# Designing a nanobody against an Mth938 domain-containing protein

A tryptophan on a loop is the landmark of this site on the target, an Mth938 domain-containing protein. The binder is a nanobody. Every structure and binding outcome described here is a computational prediction, not a measurement.

Target sequence: MTSPEIASLSWGQMKVKGSNTTYKDCKVWPGGSRTWDWRETGTEHSPGVQPADVKEVVEKGVQTLVIGRGMSEALKVPSSTVEYLKKHGIDVRVLQTEQAVKEYNALVAQGVRVGGVFHSTC

Starting nanobody: EVQLVESGGGLVQPGGSLTLSCAASGFTFGNYEMAWYRQAPGKKRELVAGISDDGYASYMDSVKGRFTISRDNAKNSVYLQMNSLRAEDTAVYYCAAADAYSSDPLIYWGQGTLVTVSS

Residues are numbered sequentially along each chain, not by an antibody scheme. At the start, the target's Trp11 lies among the nanobody's framework residues Ala35, Tyr37 and Leu47, with Glu33 from the first binding loop (CDR1) and Ala96, Ala98 and Ile107 from CDR3. CDR2 meets the target around Ser72. Each trial mutates the baseline, meaning the best nanobody so far.

1. Serine in place of Glu33, with isoleucine in place of Ser58, is predicted to weaken binding greatly. In the baseline, Glu33 rests against the target's Trp11 and hydrogen-bonds to Thr121 and the Cys122 backbone, while Ser58 in CDR2 bonds to target Ser72. The variant has no reliable placement, so neither mutation can be singled out.

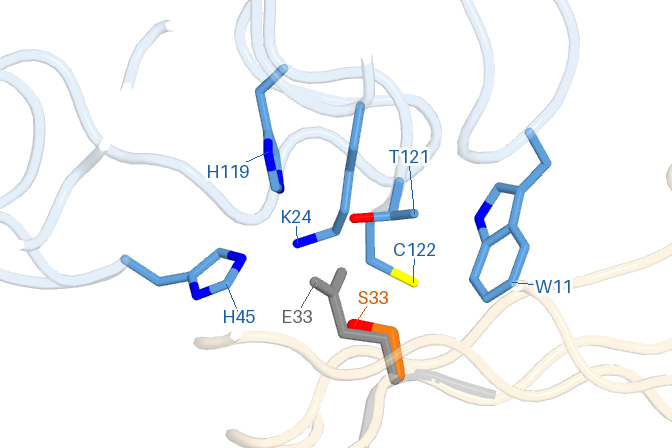
Serine (orange) in place of Glu33 (gray), overlaid on the baseline pose, with target residues including Trp11, Thr121 and Cys122 in blue. Each close-up shows one of several predicted models, with close polar atoms joined by dashes; the text goes by what most predictions agree on, which may be fewer bonds.

2. With tyrosine in place of Pro105, the nanobody is predicted to bind far worse. This CDR3 proline touches target Thr22 and Lys24, and its backbone hydrogen-bonds to Gln13. Tyrosine lies against Gly12, Gln13 and Lys24 but loses the bond, perhaps because proline's rigid ring positions the backbone for it.

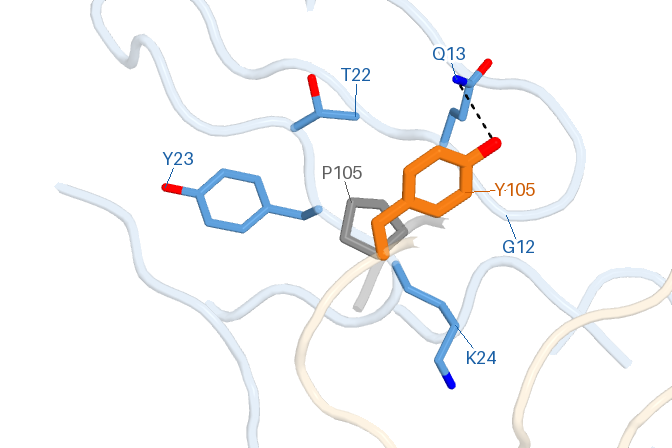
Tyrosine in place of Pro105, with target Gly12, Gln13, Thr22 and Lys24.

3. Phenylalanine in place of Ser58 is predicted to strengthen binding. Serine reaches only target Ser72. The ring gives up that hydrogen bond but contacts Trp11, Met71, Ser72 and Cys122, and the backbone of nanobody Tyr56 now bonds to Ser72. Covering this largely nonpolar patch probably explains the gain, and Phe58 joins the baseline.

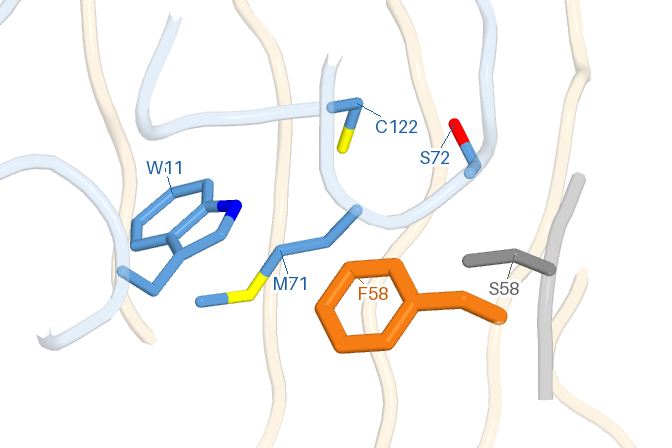
Phenylalanine in place of Ser58, with target Trp11, Met71, Ser72 and Cys122.

4. Tryptophan in place of Asp99 is predicted to weaken binding. Either residue bonds to target Lys24 through the CDR3 backbone, so the large ring adds no contact. Nanobody Pro105 loses target Thr22, yet the framework gains contacts, leaving the decline without a clear explanation.

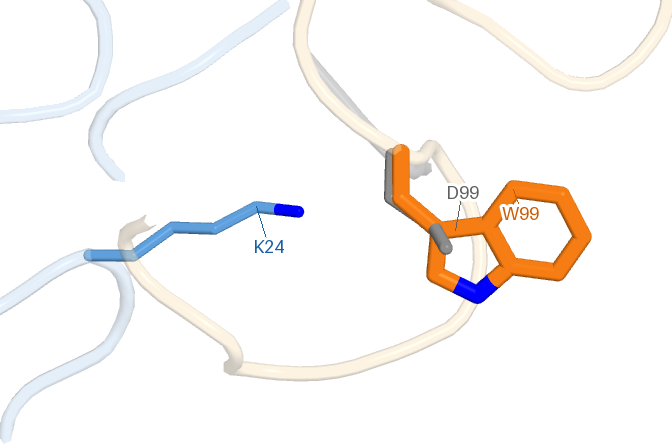
Tryptophan in place of Asp99, with target Lys24.

5. A variant with lysine in place of Glu33 and serine in place of Tyr56 is predicted to bind much worse. The baseline's glutamate bonds to target His45, Thr121 and Cys122, and its CDR2 tyrosine meets Ser72, Ala74 and Lys76. No dependable complex emerges; the charge reversal, the missing ring or both could be responsible.

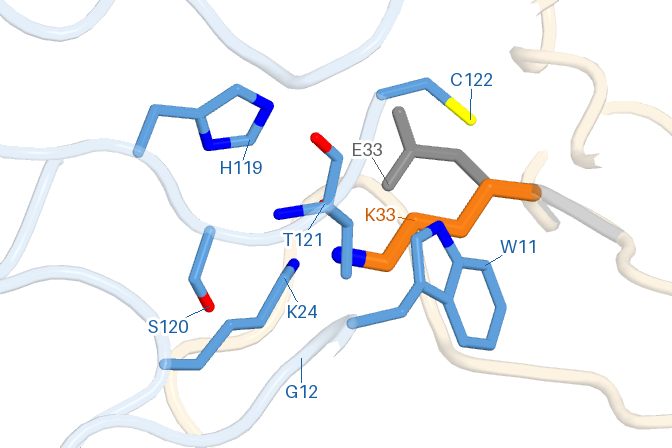
Lysine in place of Glu33, overlaid on the baseline pose, with target Trp11, Lys24, Thr121 and Cys122.

6. Phenylalanine in place of Ile51 and glutamate in place of Asp99 are together predicted to weaken binding sharply. Position 51 in CDR2 only grazes target Cys122 either way, while position 99 loses its backbone bond to target Lys24. The nanobody shifts, and its Glu33 forms a salt bridge with Lys24. That new charge pair apparently cannot offset the rearrangement.

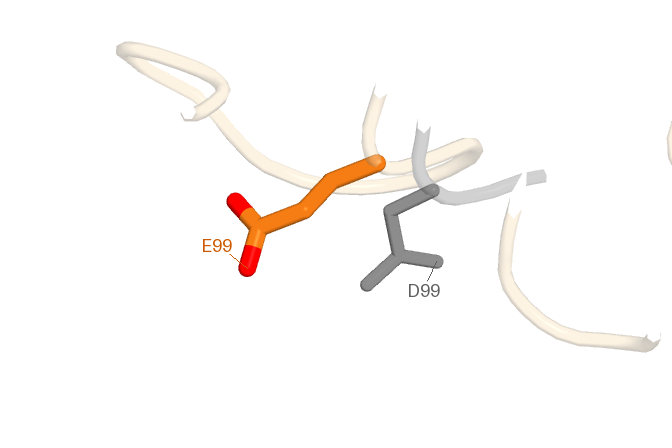
Glutamate in place of Asp99, with the baseline overlaid on the new pose and no target residue near enough to draw.

7. With aspartate in place of Glu33 and alanine in place of Ser103, the design is predicted to bind better. The shorter acid keeps the bonds to target Thr121 and Cys122, while nanobody Asp53 takes over bonding to His45. In CDR3, position 103 trades a bond to the target's Trp36 backbone for contact with Asp37, and Ala100 and Tyr101 gain target Lys24 and Trp38, respectively. The credit cannot be divided, and both mutations carry forward.

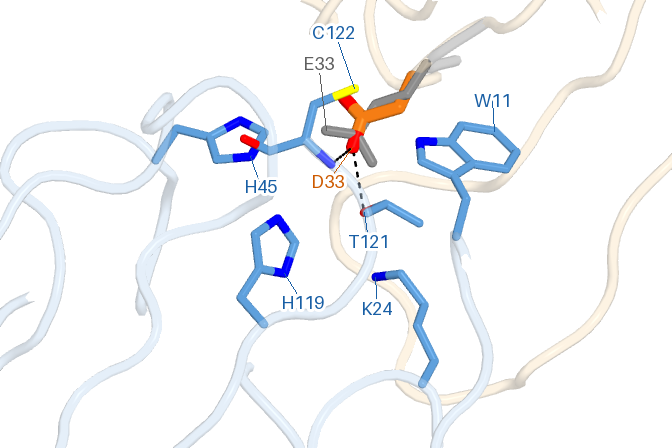
Aspartate in place of Glu33, with target Trp11, His45, Thr121 and Cys122.

8. Phenylalanine in place of Asp33, alongside leucine in place of Tyr56, is predicted to weaken binding severely. The variant's position on the target is uncertain. A phenyl ring cannot reproduce aspartate's bonds to target Thr121 and Cys122, though altered packing against target Ala74 at position 56 may also matter.

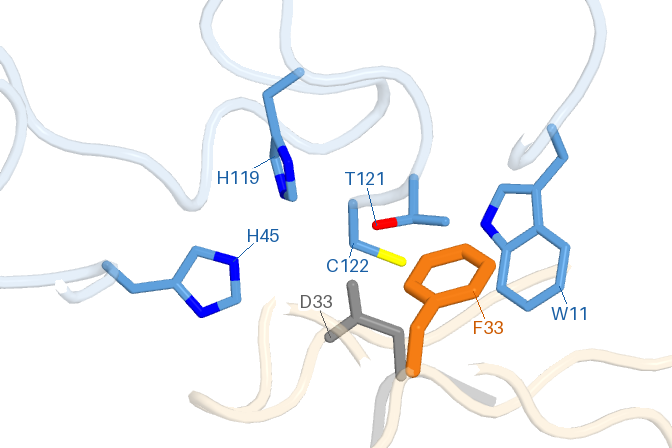
Phenylalanine in place of Asp33, overlaid on the baseline pose, with target Trp11, Thr121 and Cys122.

9. Given lysine in place of Ser52 and glycine in place of Phe58, the nanobody is predicted to bind far worse. Both original CDR2 residues touch target Cys122. Lysine may crowd that spot, and glycine has no side chain to cover target Trp11 and Met71, but without a trustworthy pose these remain inferences.

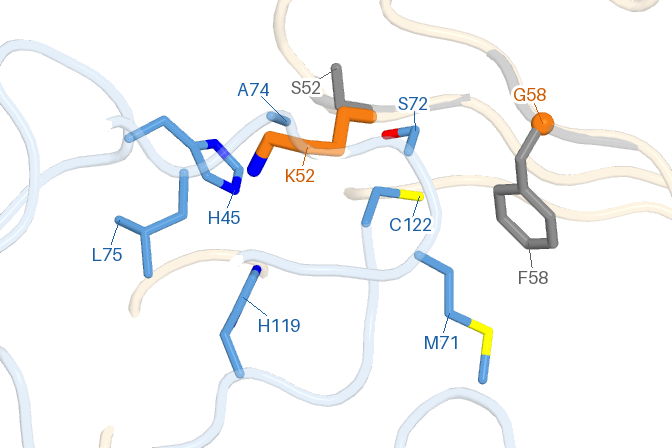
Lysine in place of Ser52 and glycine in place of Phe58, overlaid on the baseline pose, with target Met71, Ser72 and Cys122.

10. Tryptophan in place of Asp33, with glutamine in place of Phe58, is predicted to weaken binding greatly. The pair removes both the acid beside target Thr121 and the ring against target Trp11 and Met71. Either loss could be costly, and the modelled complex is too uncertain to show new contacts.

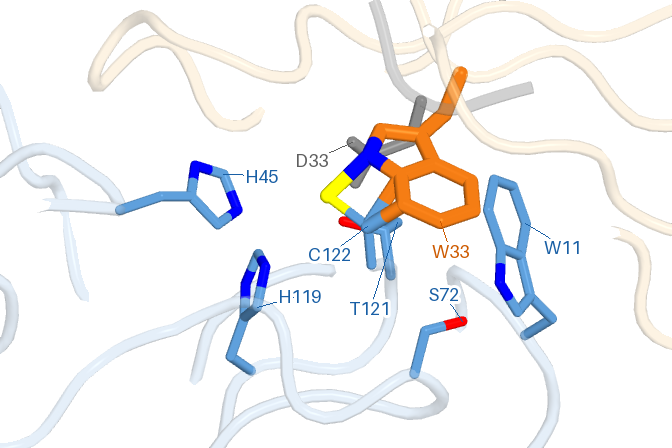
Tryptophan in place of Asp33, with target Trp11, His45, Thr121 and Cys122.

11. Aspartate in place of Phe58 gives a design predicted to bind much worse. It retains contact with target Ser72 but loses Trp11, Met71 and Cys122, and nanobody Tyr56 loses its backbone bond to Ser72. This lone mutation isolates position 58, where a small charged group seems poorly suited to the nonpolar surface.

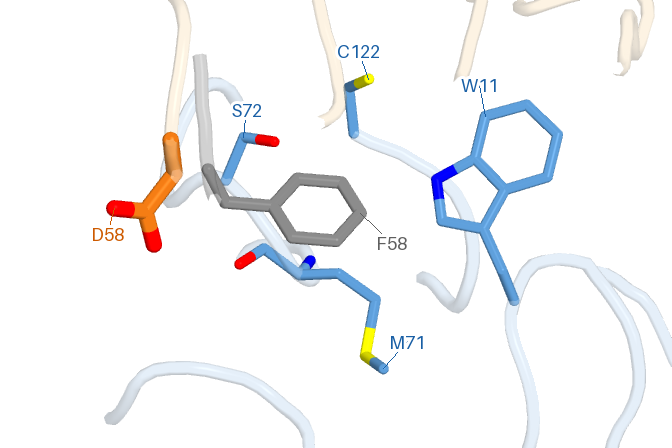
Aspartate in place of Phe58, with target Trp11, Met71, Ser72 and Cys122.

12. Valine in place of Ala98 and isoleucine in place of Ala100 are predicted to strengthen binding. Position 98 exchanges target Trp11 for Lys24, while Ile100 only brushes Lys24 and Asp25. The backbone bonds from positions 99 and 100 to Lys24 disappear, as does nanobody Ile107's contact with Trp11. Valine may suit lysine's hydrocarbon stem, but the contacts do not fully explain the gain. Both mutations enter the baseline.

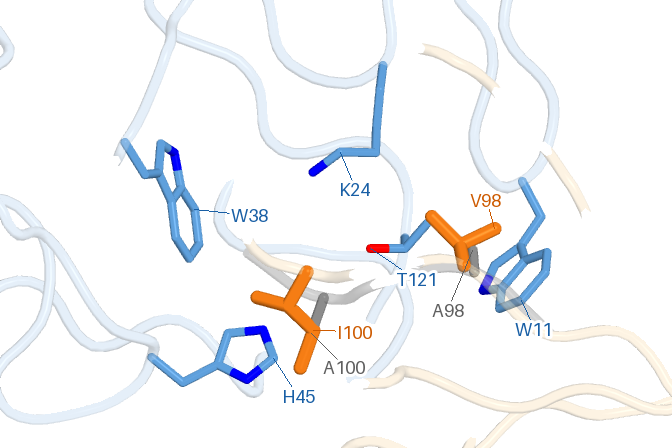
Valine in place of Ala98 and isoleucine in place of Ala100, with target Trp11, Lys24 and Trp38.

13. With glycine in place of Asp33 and tryptophan in place of Tyr56, the design is predicted to bind far worse. Position 56 still rests on target Ala74, whereas glycine loses the bond to target Thr121 and scarcely reaches Trp11. The missing acid is the likelier cause, although this trial does not isolate it.

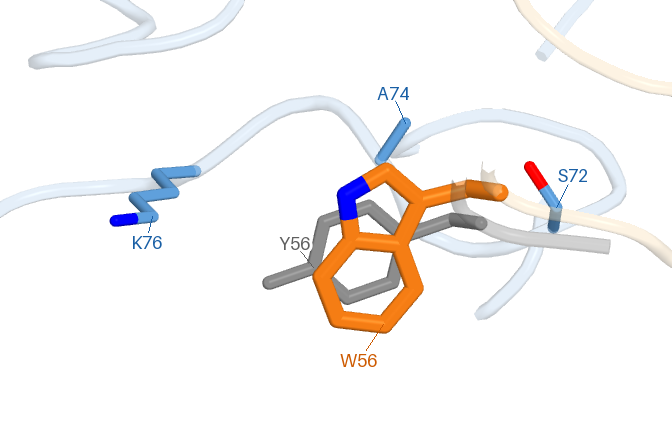
Tryptophan in place of Tyr56, with target Ser72, Ala74 and Lys76.

14. Leucine in place of Pro105, with asparagine in place of Ile107, is predicted to weaken binding sharply. Proline has no consistent target contact in this baseline, and leucine gains one with Gln13. Asparagine, however, largely gives up isoleucine's contact with the same target residue. Lost packing or a more flexible CDR3 could explain the result.

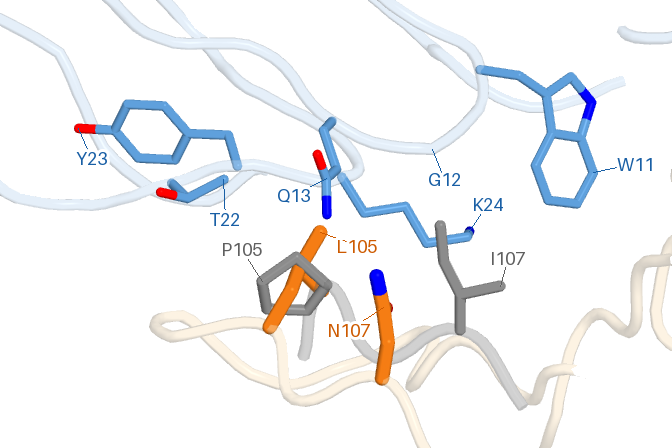
Leucine in place of Pro105 and asparagine in place of Ile107, with target Trp11, Gln13 and Lys24.

15. A nanobody with serine in place of Gly50 and threonine in place of Ile51 is predicted to bind much worse. The original residues merely skim target Cys122, and the variant cannot be placed reliably. Direct contacts explain little, though these positions may support the shape of CDR2.

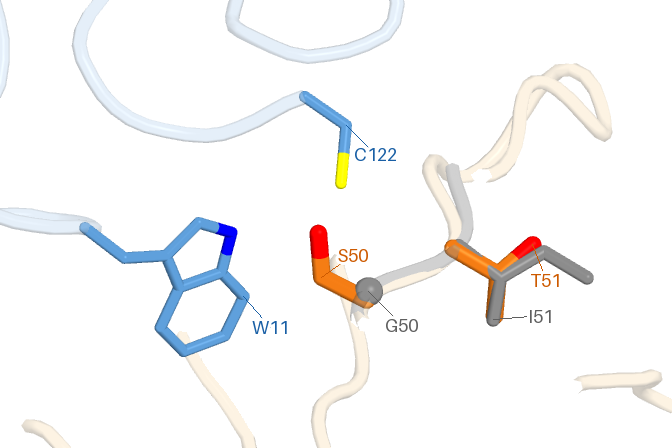
Serine in place of Gly50 and threonine in place of Ile51, overlaid on the baseline pose, with target Trp11 and Cys122.

16. Serine in place of Phe58 and leucine in place of Ala97 are predicted to weaken binding greatly. Serine hydrogen-bonds to target Trp11 and Ser72 but loses Met71. Position 97 in CDR3 has no lasting target contact in either form. Polar bonds seem a poor substitute for the ring, though leucine could also disturb the loop.

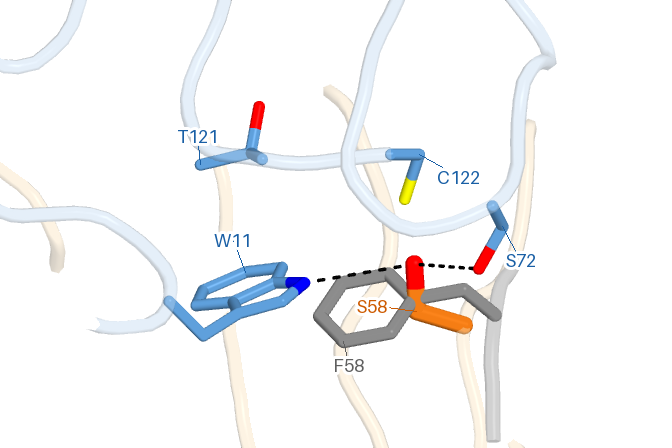
Serine in place of Phe58, with the baseline overlaid on the new pose, beside target Trp11, Ser72 and Cys122.

The best design comes from trial 12 and carries Asp33, Phe58, Val98, Ile100 and Ala103. Its interface is modelled with confidence, and it is predicted to bind far better than the starting nanobody.

Final nanobody: EVQLVESGGGLVQPGGSLTLSCAASGFTFGNYDMAWYRQAPGKKRELVAGISDDGYAFYMDSVKGRFTISRDNAKNSVYLQMNSLRAEDTAVYYCAAVDIYSADPLIYWGQGTLVTVSS

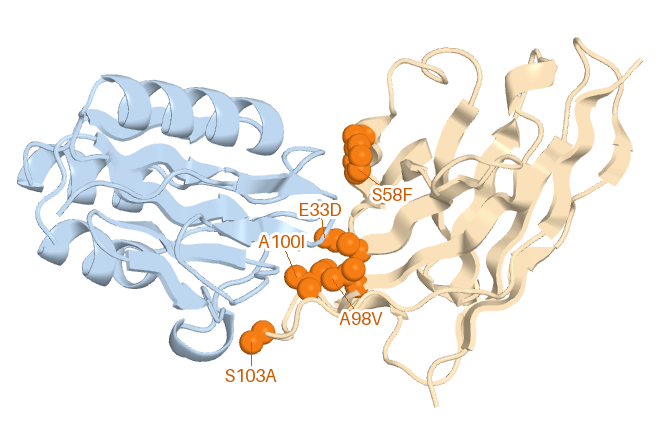
The final complex, with the target pale blue, the nanobody pale orange and side chains that differ from the start as orange spheres.

The predictions favor a binder that surrounds the target's Trp11 with nonpolar side chains, here Ala35, Leu47 and Phe58. The aromatic ring at 58, which also reaches target Met71 and Ser72, has the clearest support from single mutations. At binder position 33 they favor an acid that hydrogen-bonds to target Thr121, although every change there comes with a second mutation.

Around this core, the binder's small Ser52 meets target Cys122 and its aromatic Tyr56 meets Ala74, while its branched, nonpolar Val98 and Ile107 meet Lys24 and Gln13. Val98 with Ile100, like Asp33 with Ala103, is supported only as a pair.

The predictions argue against small or polar residues at binder position 58, removing the acid at 33, tyrosine at 105 and tryptophan at 99. They also favor keeping the binder's Gly50, Ile51 and Pro105, which may shape the loops despite having little contact with the target in the final complex.